# Mutating a nanobody against rubrerythrin

The starting design is a 119-residue nanobody, modelled against a mostly helical patch of rubrerythrin from Bacillota.

Starting nanobody: QVQLVESGGGLVQAGGSLRLSCGASGTIFSRYRFGWYRQASGKQRELVASITSNGDTLYADSVKGRFTISRDNAKNTVYLQMNSLKPEDTAVYYCKASLFIRGELFEYWGQGTQVTVSS

Target, possibly one domain of the protein: MFQYQSSEKYNNCFDNKFCSNVQIPSLPLKGPKSFDQILRYIHKSIEDEANAADFYRRLLKEAPNKLHCEFIQHAYEDELEHLQIFTKLYQYYTDCDPNYCVAPVTLPCYKEALMMALIGELNTVEAYRNVQLSTMDQVIIDTFYMIMVDEQGHATMFSTLYNSIPCK

Modelled complex:
Amino acid sequence: MFQYQSSEKYNNCFDNKFCSNVQIPSLPLKGPKSFDQILRYIHKSIEDEANAADFYRRLLKEAPNKLHCEFIQHAYEDELEHLQIFTKLYQYYTDCDPNYCVAPVTLPCYKEALMMALIGELNTVEAYRNVQLSTMDQVIIDTFYMIMVDEQGHATMFSTLYNSIPCK
Amino acid sequence: QVQLVESGGGLVQAGGSLRLSCGASGTIFSRYRFGWYRQASGKQRELVASITSNGDTLYADSVKGRFTISRDNAKNTVYLQMNSLKPEDTAVYYCKASLFIRGELFEYWGQGTQVTVSS
Repeated sequence: MFQYQSSEKYNNCFDNKFCSNVQIPSLPLKGPKSFDQILRYIHKSIEDEANAADFYRRLLKEAPNKLHCEFIQHAYEDELEHLQIFTKLYQYYTDCDPNYCVAPVTLPCYKEALMMALIGELNTVEAYRNVQLSTMDQVIIDTFYMIMVDEQGHATMFSTLYNSIPCK
Repeated sequence: QVQLVESGGGLVQAGGSLRLSCGASGTIFSRYRFGWYRQASGKQRELVASITSNGDTLYADSVKGRFTISRDNAKNTVYLQMNSLKPEDTAVYYCKASLFIRGELFEYWGQGTQVTVSS
């Protein structure tokens, strides 16, 4: 089973034949490609954070116990903080206030709403990562990273809450 | 603390050109966003042009195609090249340095330089 670990030259799983001829395709980078597109994406992130805050505020009313209340409240408060940060970032670059509306999504039954929240958080993590990878502007990289980490935490919380609901 | 000194203002005939300079001292120039703002007598200060630490630029519609903002990180200097000047461009021009870190905004202003465009 581990007979080959004794040879230094033989123990290397990355021998020259495997590594030297493999062309690894680059993954397509999804995200803004210009500074104008980055500004539009910041504005979209403001809209998305405002909509998420509204969704979590309504979801909190359906929470069946203390753990669900605490996790959803935490996510709600984080989304309000993110909204403030992205608003300041938009003002920082444009010297303008953002103009947006909340577009509420119909809240499905509680368990399905938790899955919607989970999927939404995972999609947001990937989207914010793509913004970070699309620019050399350190202000944008750091801001989106900081918020993305919170969104990953929210995905973990909603996964926990979803799996805590018994099946019939 | 950042200190900003503008220069290059003056009197110029309509259709002429001027180049404003903003020298910055005190901290890491390369991390700052810079903007040129102007204030005509009796009016509110308005953004003319800005340039990010990464070199991305924005221009007010009224100056687009006529003005160019640039930065030289080696000289810690920001420039505003103003071409095809109009009497409406008459104002005091201010340089602003700004930094956004961890969700907080820090801003510093220069004292301004007068630009007067005669017809």

Numbering is sequential along each chain, without an antibody scheme. All structures and outcomes here come from computation, and none has been measured.

The binder's CDR1 and CDR3 meet around target Tyr92 and Tyr93, while its CDR2 lies against target Phe35, Leu39, Met136 and Asp137. Binder Arg33, Tyr37 and Lys96 make polar contacts with target Asp95.

## 1. S53G

Does S53G make the binder less effective in the model? No, it is about equally effective. Neither serine nor glycine holds a steady target contact at this CDR2 position, so there seems little to lose. The starting design stays.

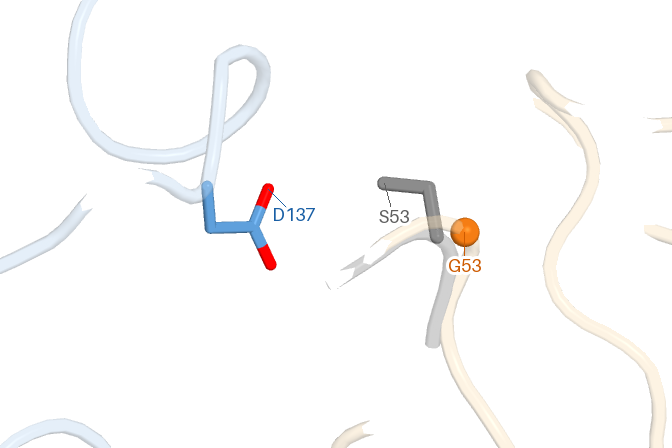
S53G near target Asp137, with the old side chain in gray, the new one in orange and target residues in blue. Each close-up shows one of several predicted models, with close polar atoms joined by dashes; the description keeps to bonds found in a majority of the models.

## 2. R33F/S53G/L58R/F100P

How does R33F/S53G/L58R/F100P affect predicted binding? It impairs it severely, and the mutant is dropped. No reliable bound arrangement emerges. Binder Arg33 had hydrogen-bonded to the backbone of target Tyr92 and Tyr93 and paired with Asp95. Binder Leu58 had covered target Phe35 and Leu39, and binder Phe100 had rested against target Lys88, Leu89, Tyr92 and Val139. With all three replaced together, blame cannot be assigned.

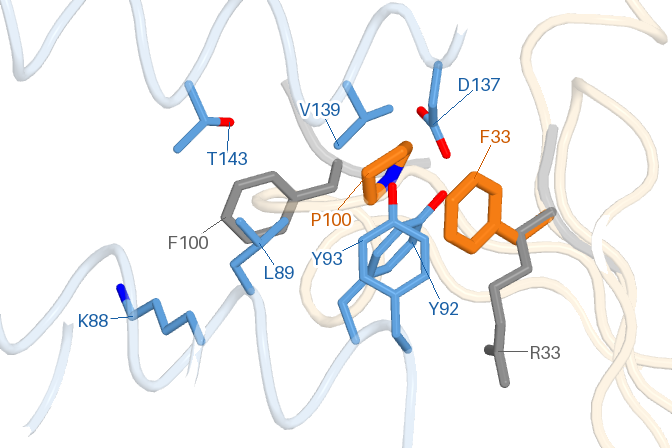
F100P and R33F laid onto the earlier pose, with target Lys88, Leu89, Tyr92, Tyr93 and Val139.

## 3. S50D

Is S50D predicted to improve binding? No, it makes binding far worse and is discarded. Ser50 in CDR2 only grazes target Tyr93, yet with aspartate the complex cannot be placed with confidence. A charge may be costly in this sheltered spot.

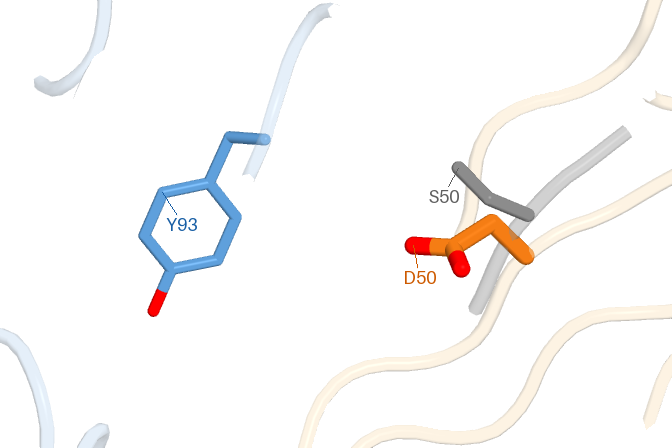
S50D beside target Tyr93.

## 4. N54D/D56T/L58V/G103Y

Does N54D/D56T/L58V/G103Y push predicted affinity up or down? Down, so the starting design stays. In CDR3, Tyr103 reaches target Ile85, Thr143 and Met146, where glycine offered almost nothing. CDR2, however, loosens. Asp54 gives up asparagine's packing against target Met136 and Asp137 and sits near the latter's like charge. Binder Val58 loses target Leu39, Thr56 only brushes target Phe35, and Thr52 leaves that ring. These losses plausibly outweigh the gain, though no mutation is isolated.

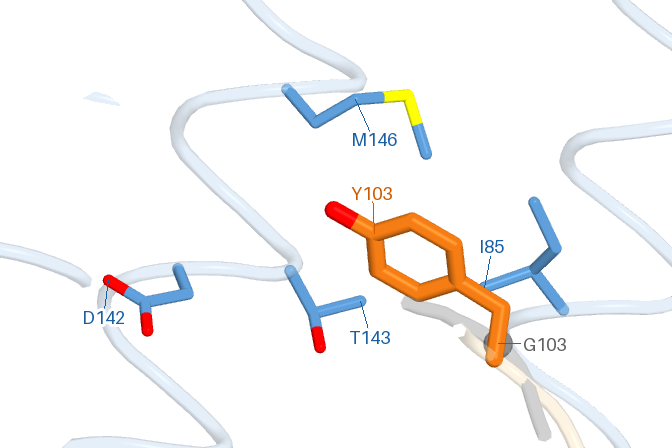
G103Y with target Ile85, Asp142, Thr143 and Met146.

## 5. F100P

Does F100P show higher predicted affinity than the best design so far? No, far lower, and it is set aside. The mutant has no dependable docked structure. Proline cannot span target Lys88, Leu89, Tyr92 and Val139 as the aromatic ring does, and it may also distort CDR3. This mutation alone could account for the result of mutant 2.

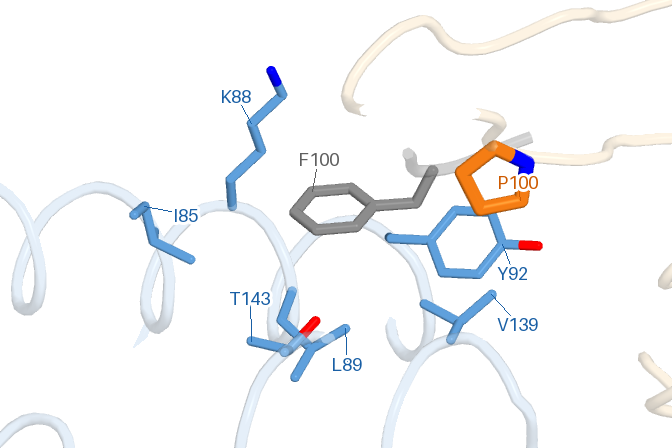
F100P with target Lys88, Leu89, Tyr92 and Val139.

## 6. S50P

Does S50P make the binder less effective in the model? Yes, and it is not kept. The faint touch on target Tyr93 disappears, as does binder Arg33's salt bridge to target Asp95. Binder Asn54 gains a hydrogen bond to the backbone of target Met136, but it and Asp56 move away from target Asp137. Given the aspartate result too, position 50 seems to need a small, neutral residue that leaves the backbone undisturbed.

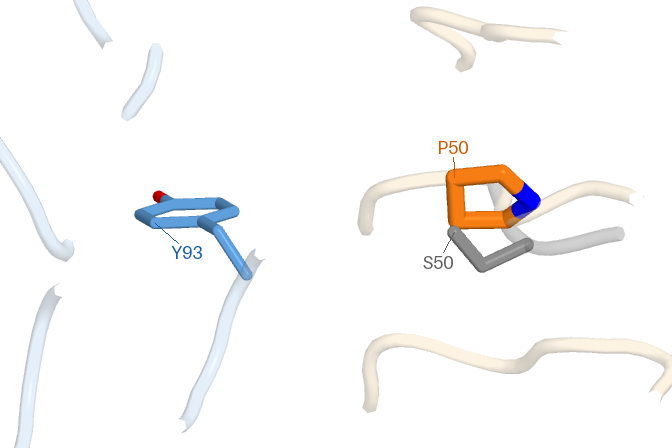
S50P beside target Tyr93.

## 7. S98H

How does S98H affect predicted binding? It impairs it greatly, so serine stays. Ser98 in CDR3 sits against target Tyr92, and with histidine no convincing complex is found. The larger ring probably lacks room.

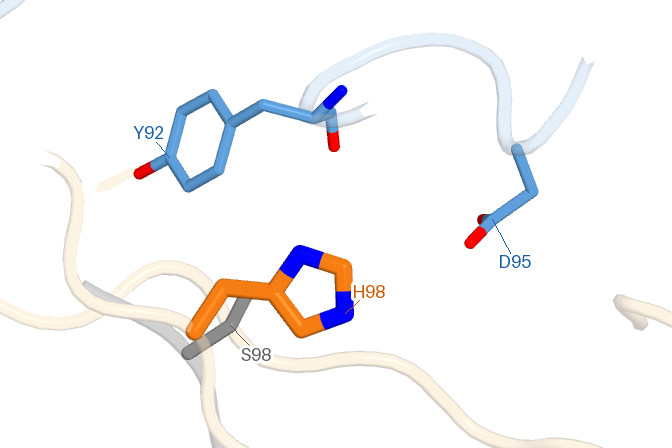
S98H with target Tyr92 and Asp95.

## 8. N54V

Is N54V predicted to improve binding? Yes, by a large margin, and this becomes the best design so far. Valine in CDR2 touches the same target residues as asparagine, Met136 and Asp137, but a compact nonpolar group may suit the methionine better. Elsewhere, binder Leu47 now meets target Asp95, and binder Ser98 gains a backbone hydrogen bond with target Tyr92, suggesting a snugger overall fit.

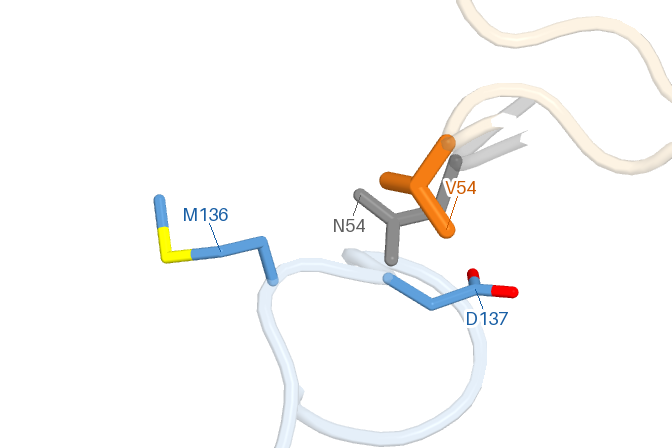
N54V with target Met136 and Asp137.

## 9. D56F

Does D56F push predicted affinity up or down? Sharply down, and it is rejected. Aspartate and phenylalanine both lie against target Phe35. Pairing two aromatic rings sounds attractive, and the contacts do not explain the drop.

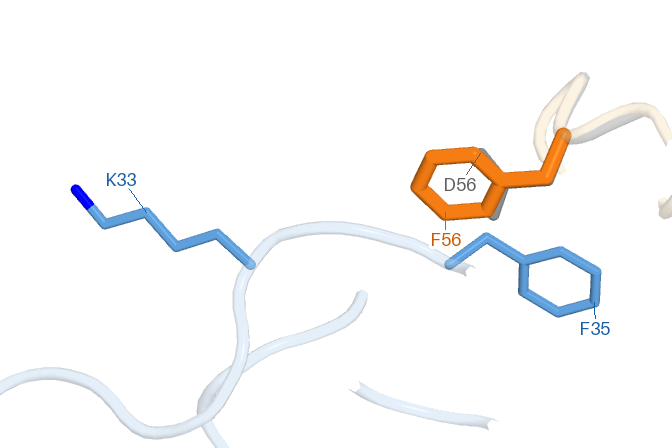
D56F with target Lys33 and Phe35.

## 10. D56R

Does D56R show higher predicted affinity than the best design so far? No, much lower, so aspartate stays. Arginine still touches target Phe35, but binder Thr52 loses that ring and binder Val54 loses target Met136 and Asp137. Binder Glu107 also approaches the like charge of target Asp95. The longer, oppositely charged side chain appears to unseat CDR2.

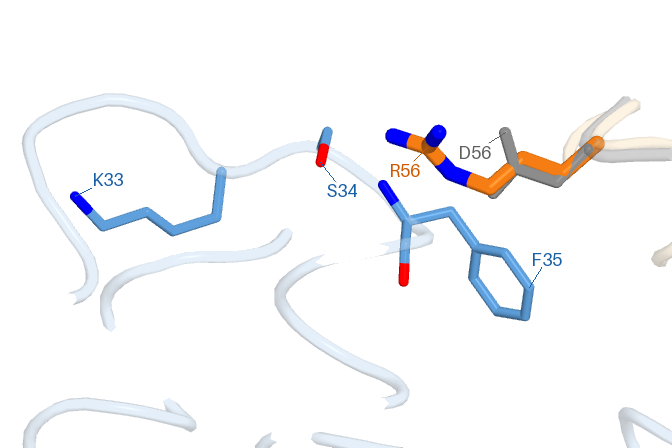
D56R, with the old binder laid onto the new pose, beside target Lys33, Ser34 and Phe35.

## 11. L105I

Does L105I make the binder less effective in the model? No, more effective, and it joins N54V in the best design so far. Both side chains rest on target Tyr92, so the contacts give no reason for the gain. Isoleucine branches closer to the backbone and might steady CDR3.

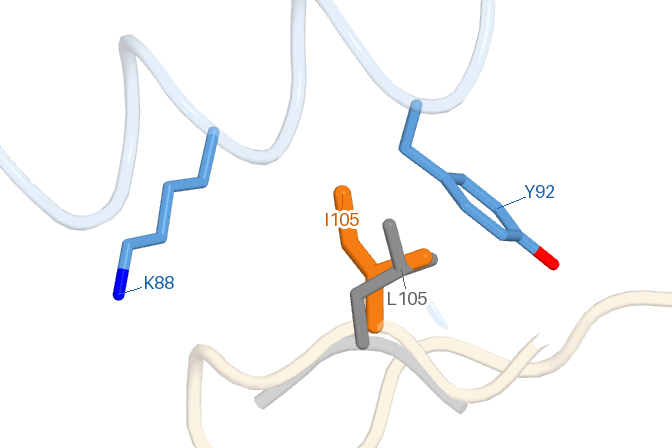
L105I with target Lys88 and Tyr92.

## 12. I28D/R33K/G55S/G103Y

How does I28D/R33K/G55S/G103Y affect predicted binding? It improves it, and all four mutations carry forward. Binder positions 28 and 55 make no steady contact before or after. Binder Lys33 keeps arginine's packing against target Tyr92 and Tyr93 and its hydrogen bond to the Tyr92 backbone, but loses the bond to Tyr93 and the salt bridge to Asp95. Binder Glu107 moves near that aspartate's like charge.

Binder Tyr103 adds packing against target Ile85, a plausible source of the gain. However, it also appeared in the weaker mutant 4 and is never tested alone, so the credit belongs to the set.

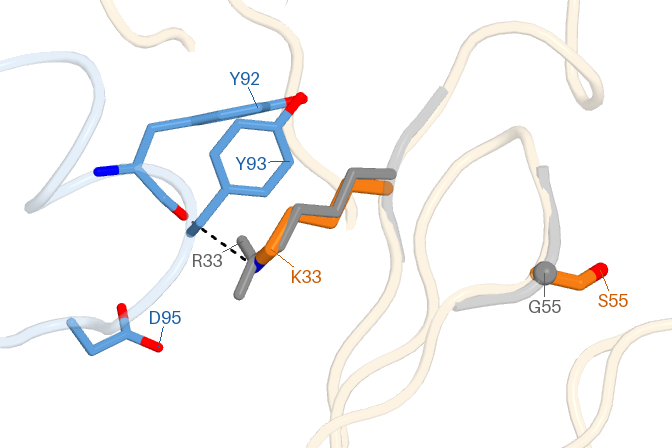
R33K and G55S with target Tyr92, Tyr93 and Asp95.

## 13. T57W

Is T57W predicted to improve binding? No, it is roughly neutral and is not adopted. Like threonine, tryptophan only skims target Phe35, so its bulk probably points away from the interface.

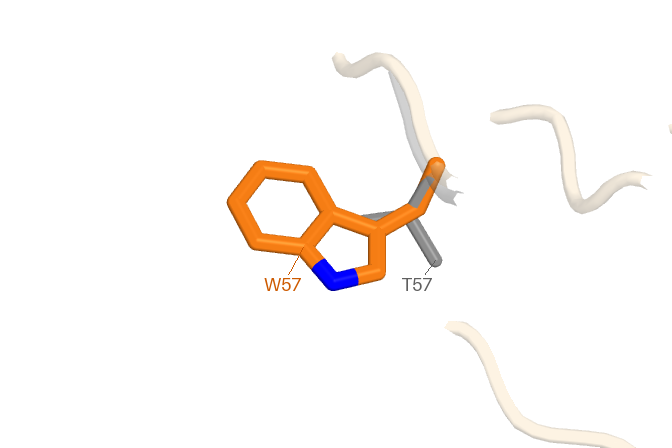
T57W, with no target residue close enough to be drawn.

## 14. D56L

Does D56L push predicted affinity up or down? Far down, and it is discarded. Leucine keeps the contact with target Phe35, so again the contacts offer no explanation. Phenylalanine, arginine and leucine all add bulk and remove a negative charge, and either change could be responsible.

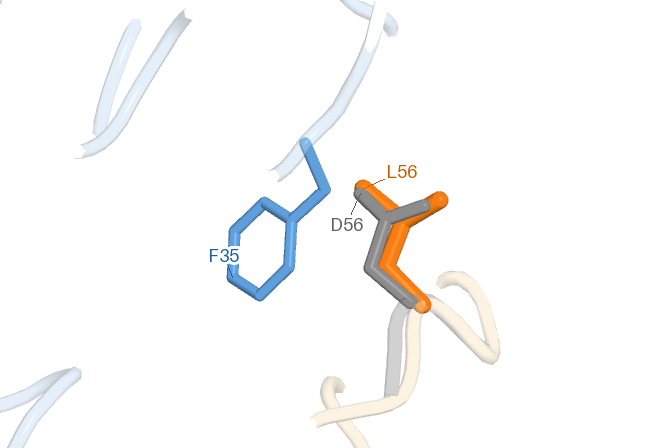
D56L beside target Phe35.

## 15. S53G

Does S53G now show higher predicted affinity than the best design so far? No, it is comparable, and serine stays. A marginal touch on target Asp137 vanishes and binder Thr52 slips off target Phe35, apparently at little cost.

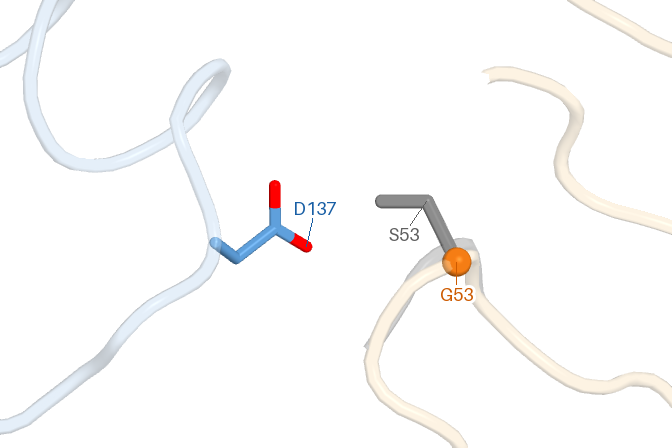
S53G near target Asp137.

## 16. K96R

Does K96R make the binder less effective in the model? No, it is about equally effective, and lysine stays. Either positive side chain at this CDR3 position forms a salt bridge with target Asp95. Binder Glu107 moves away from that aspartate, with no evident benefit.

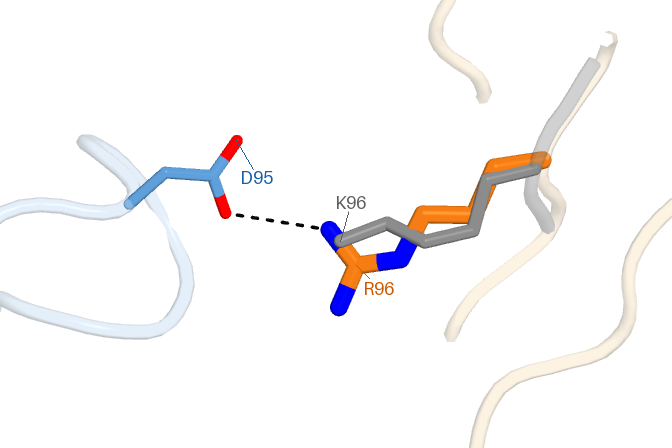
K96R with target Asp95.

## What this target wants from a binder

The best design overall is mutant 12, which carries I28D/R33K/N54V/G55S/G103Y/L105I. Its interface is modelled with confidence, and it is predicted to bind far better than the start.

Final sequence: QVQLVESGGGLVQAGGSLRLSCGASGTDFSRYKFGWYRQASGKQRELVASITSVSDTLYADSVKGRFTISRDNAKNTVYLQMNSLKPEDTAVYYCKASLFIRYEIFEYWGQGTQVTVSS

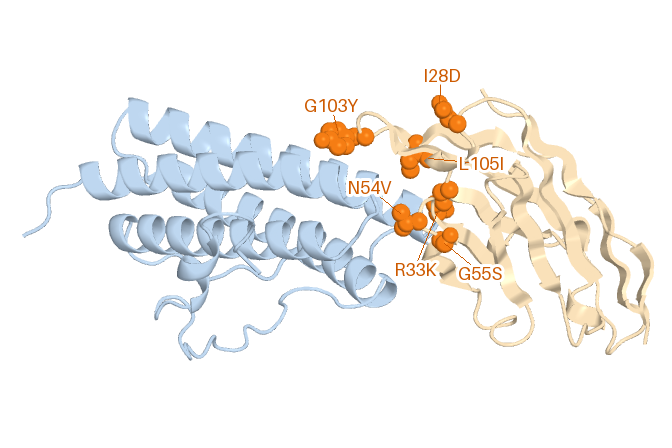
The final complex, with the target pale blue, the binder pale orange and side chains that differ from the start as orange spheres.

The predictions favor surrounding target Tyr92 with an aromatic ring at binder position 100, a small serine at 98, isoleucine at 105 and a long, positive side chain at 33. Target Asp95 accepts lysine or arginine at binder position 96, alongside a hydrogen bond from Tyr37. The final model also pairs binder Glu104 with target Lys88 and sets binder Tyr103 against target Ile85, though neither contact is tested separately.

In CDR2, the predictions favor compact, nonpolar valine at 54 against target Met136 and Asp137. They also favor keeping aspartate at 56 beside target Phe35, which binder Thr52 and Leu58 help cover. Binder positions 53 and 57 tolerate the changes tried but gain nothing. The changes to avoid are proline at 50 or 100, aspartate at 50, histidine at 98, and bulkier hydrophobic or positive residues at 56.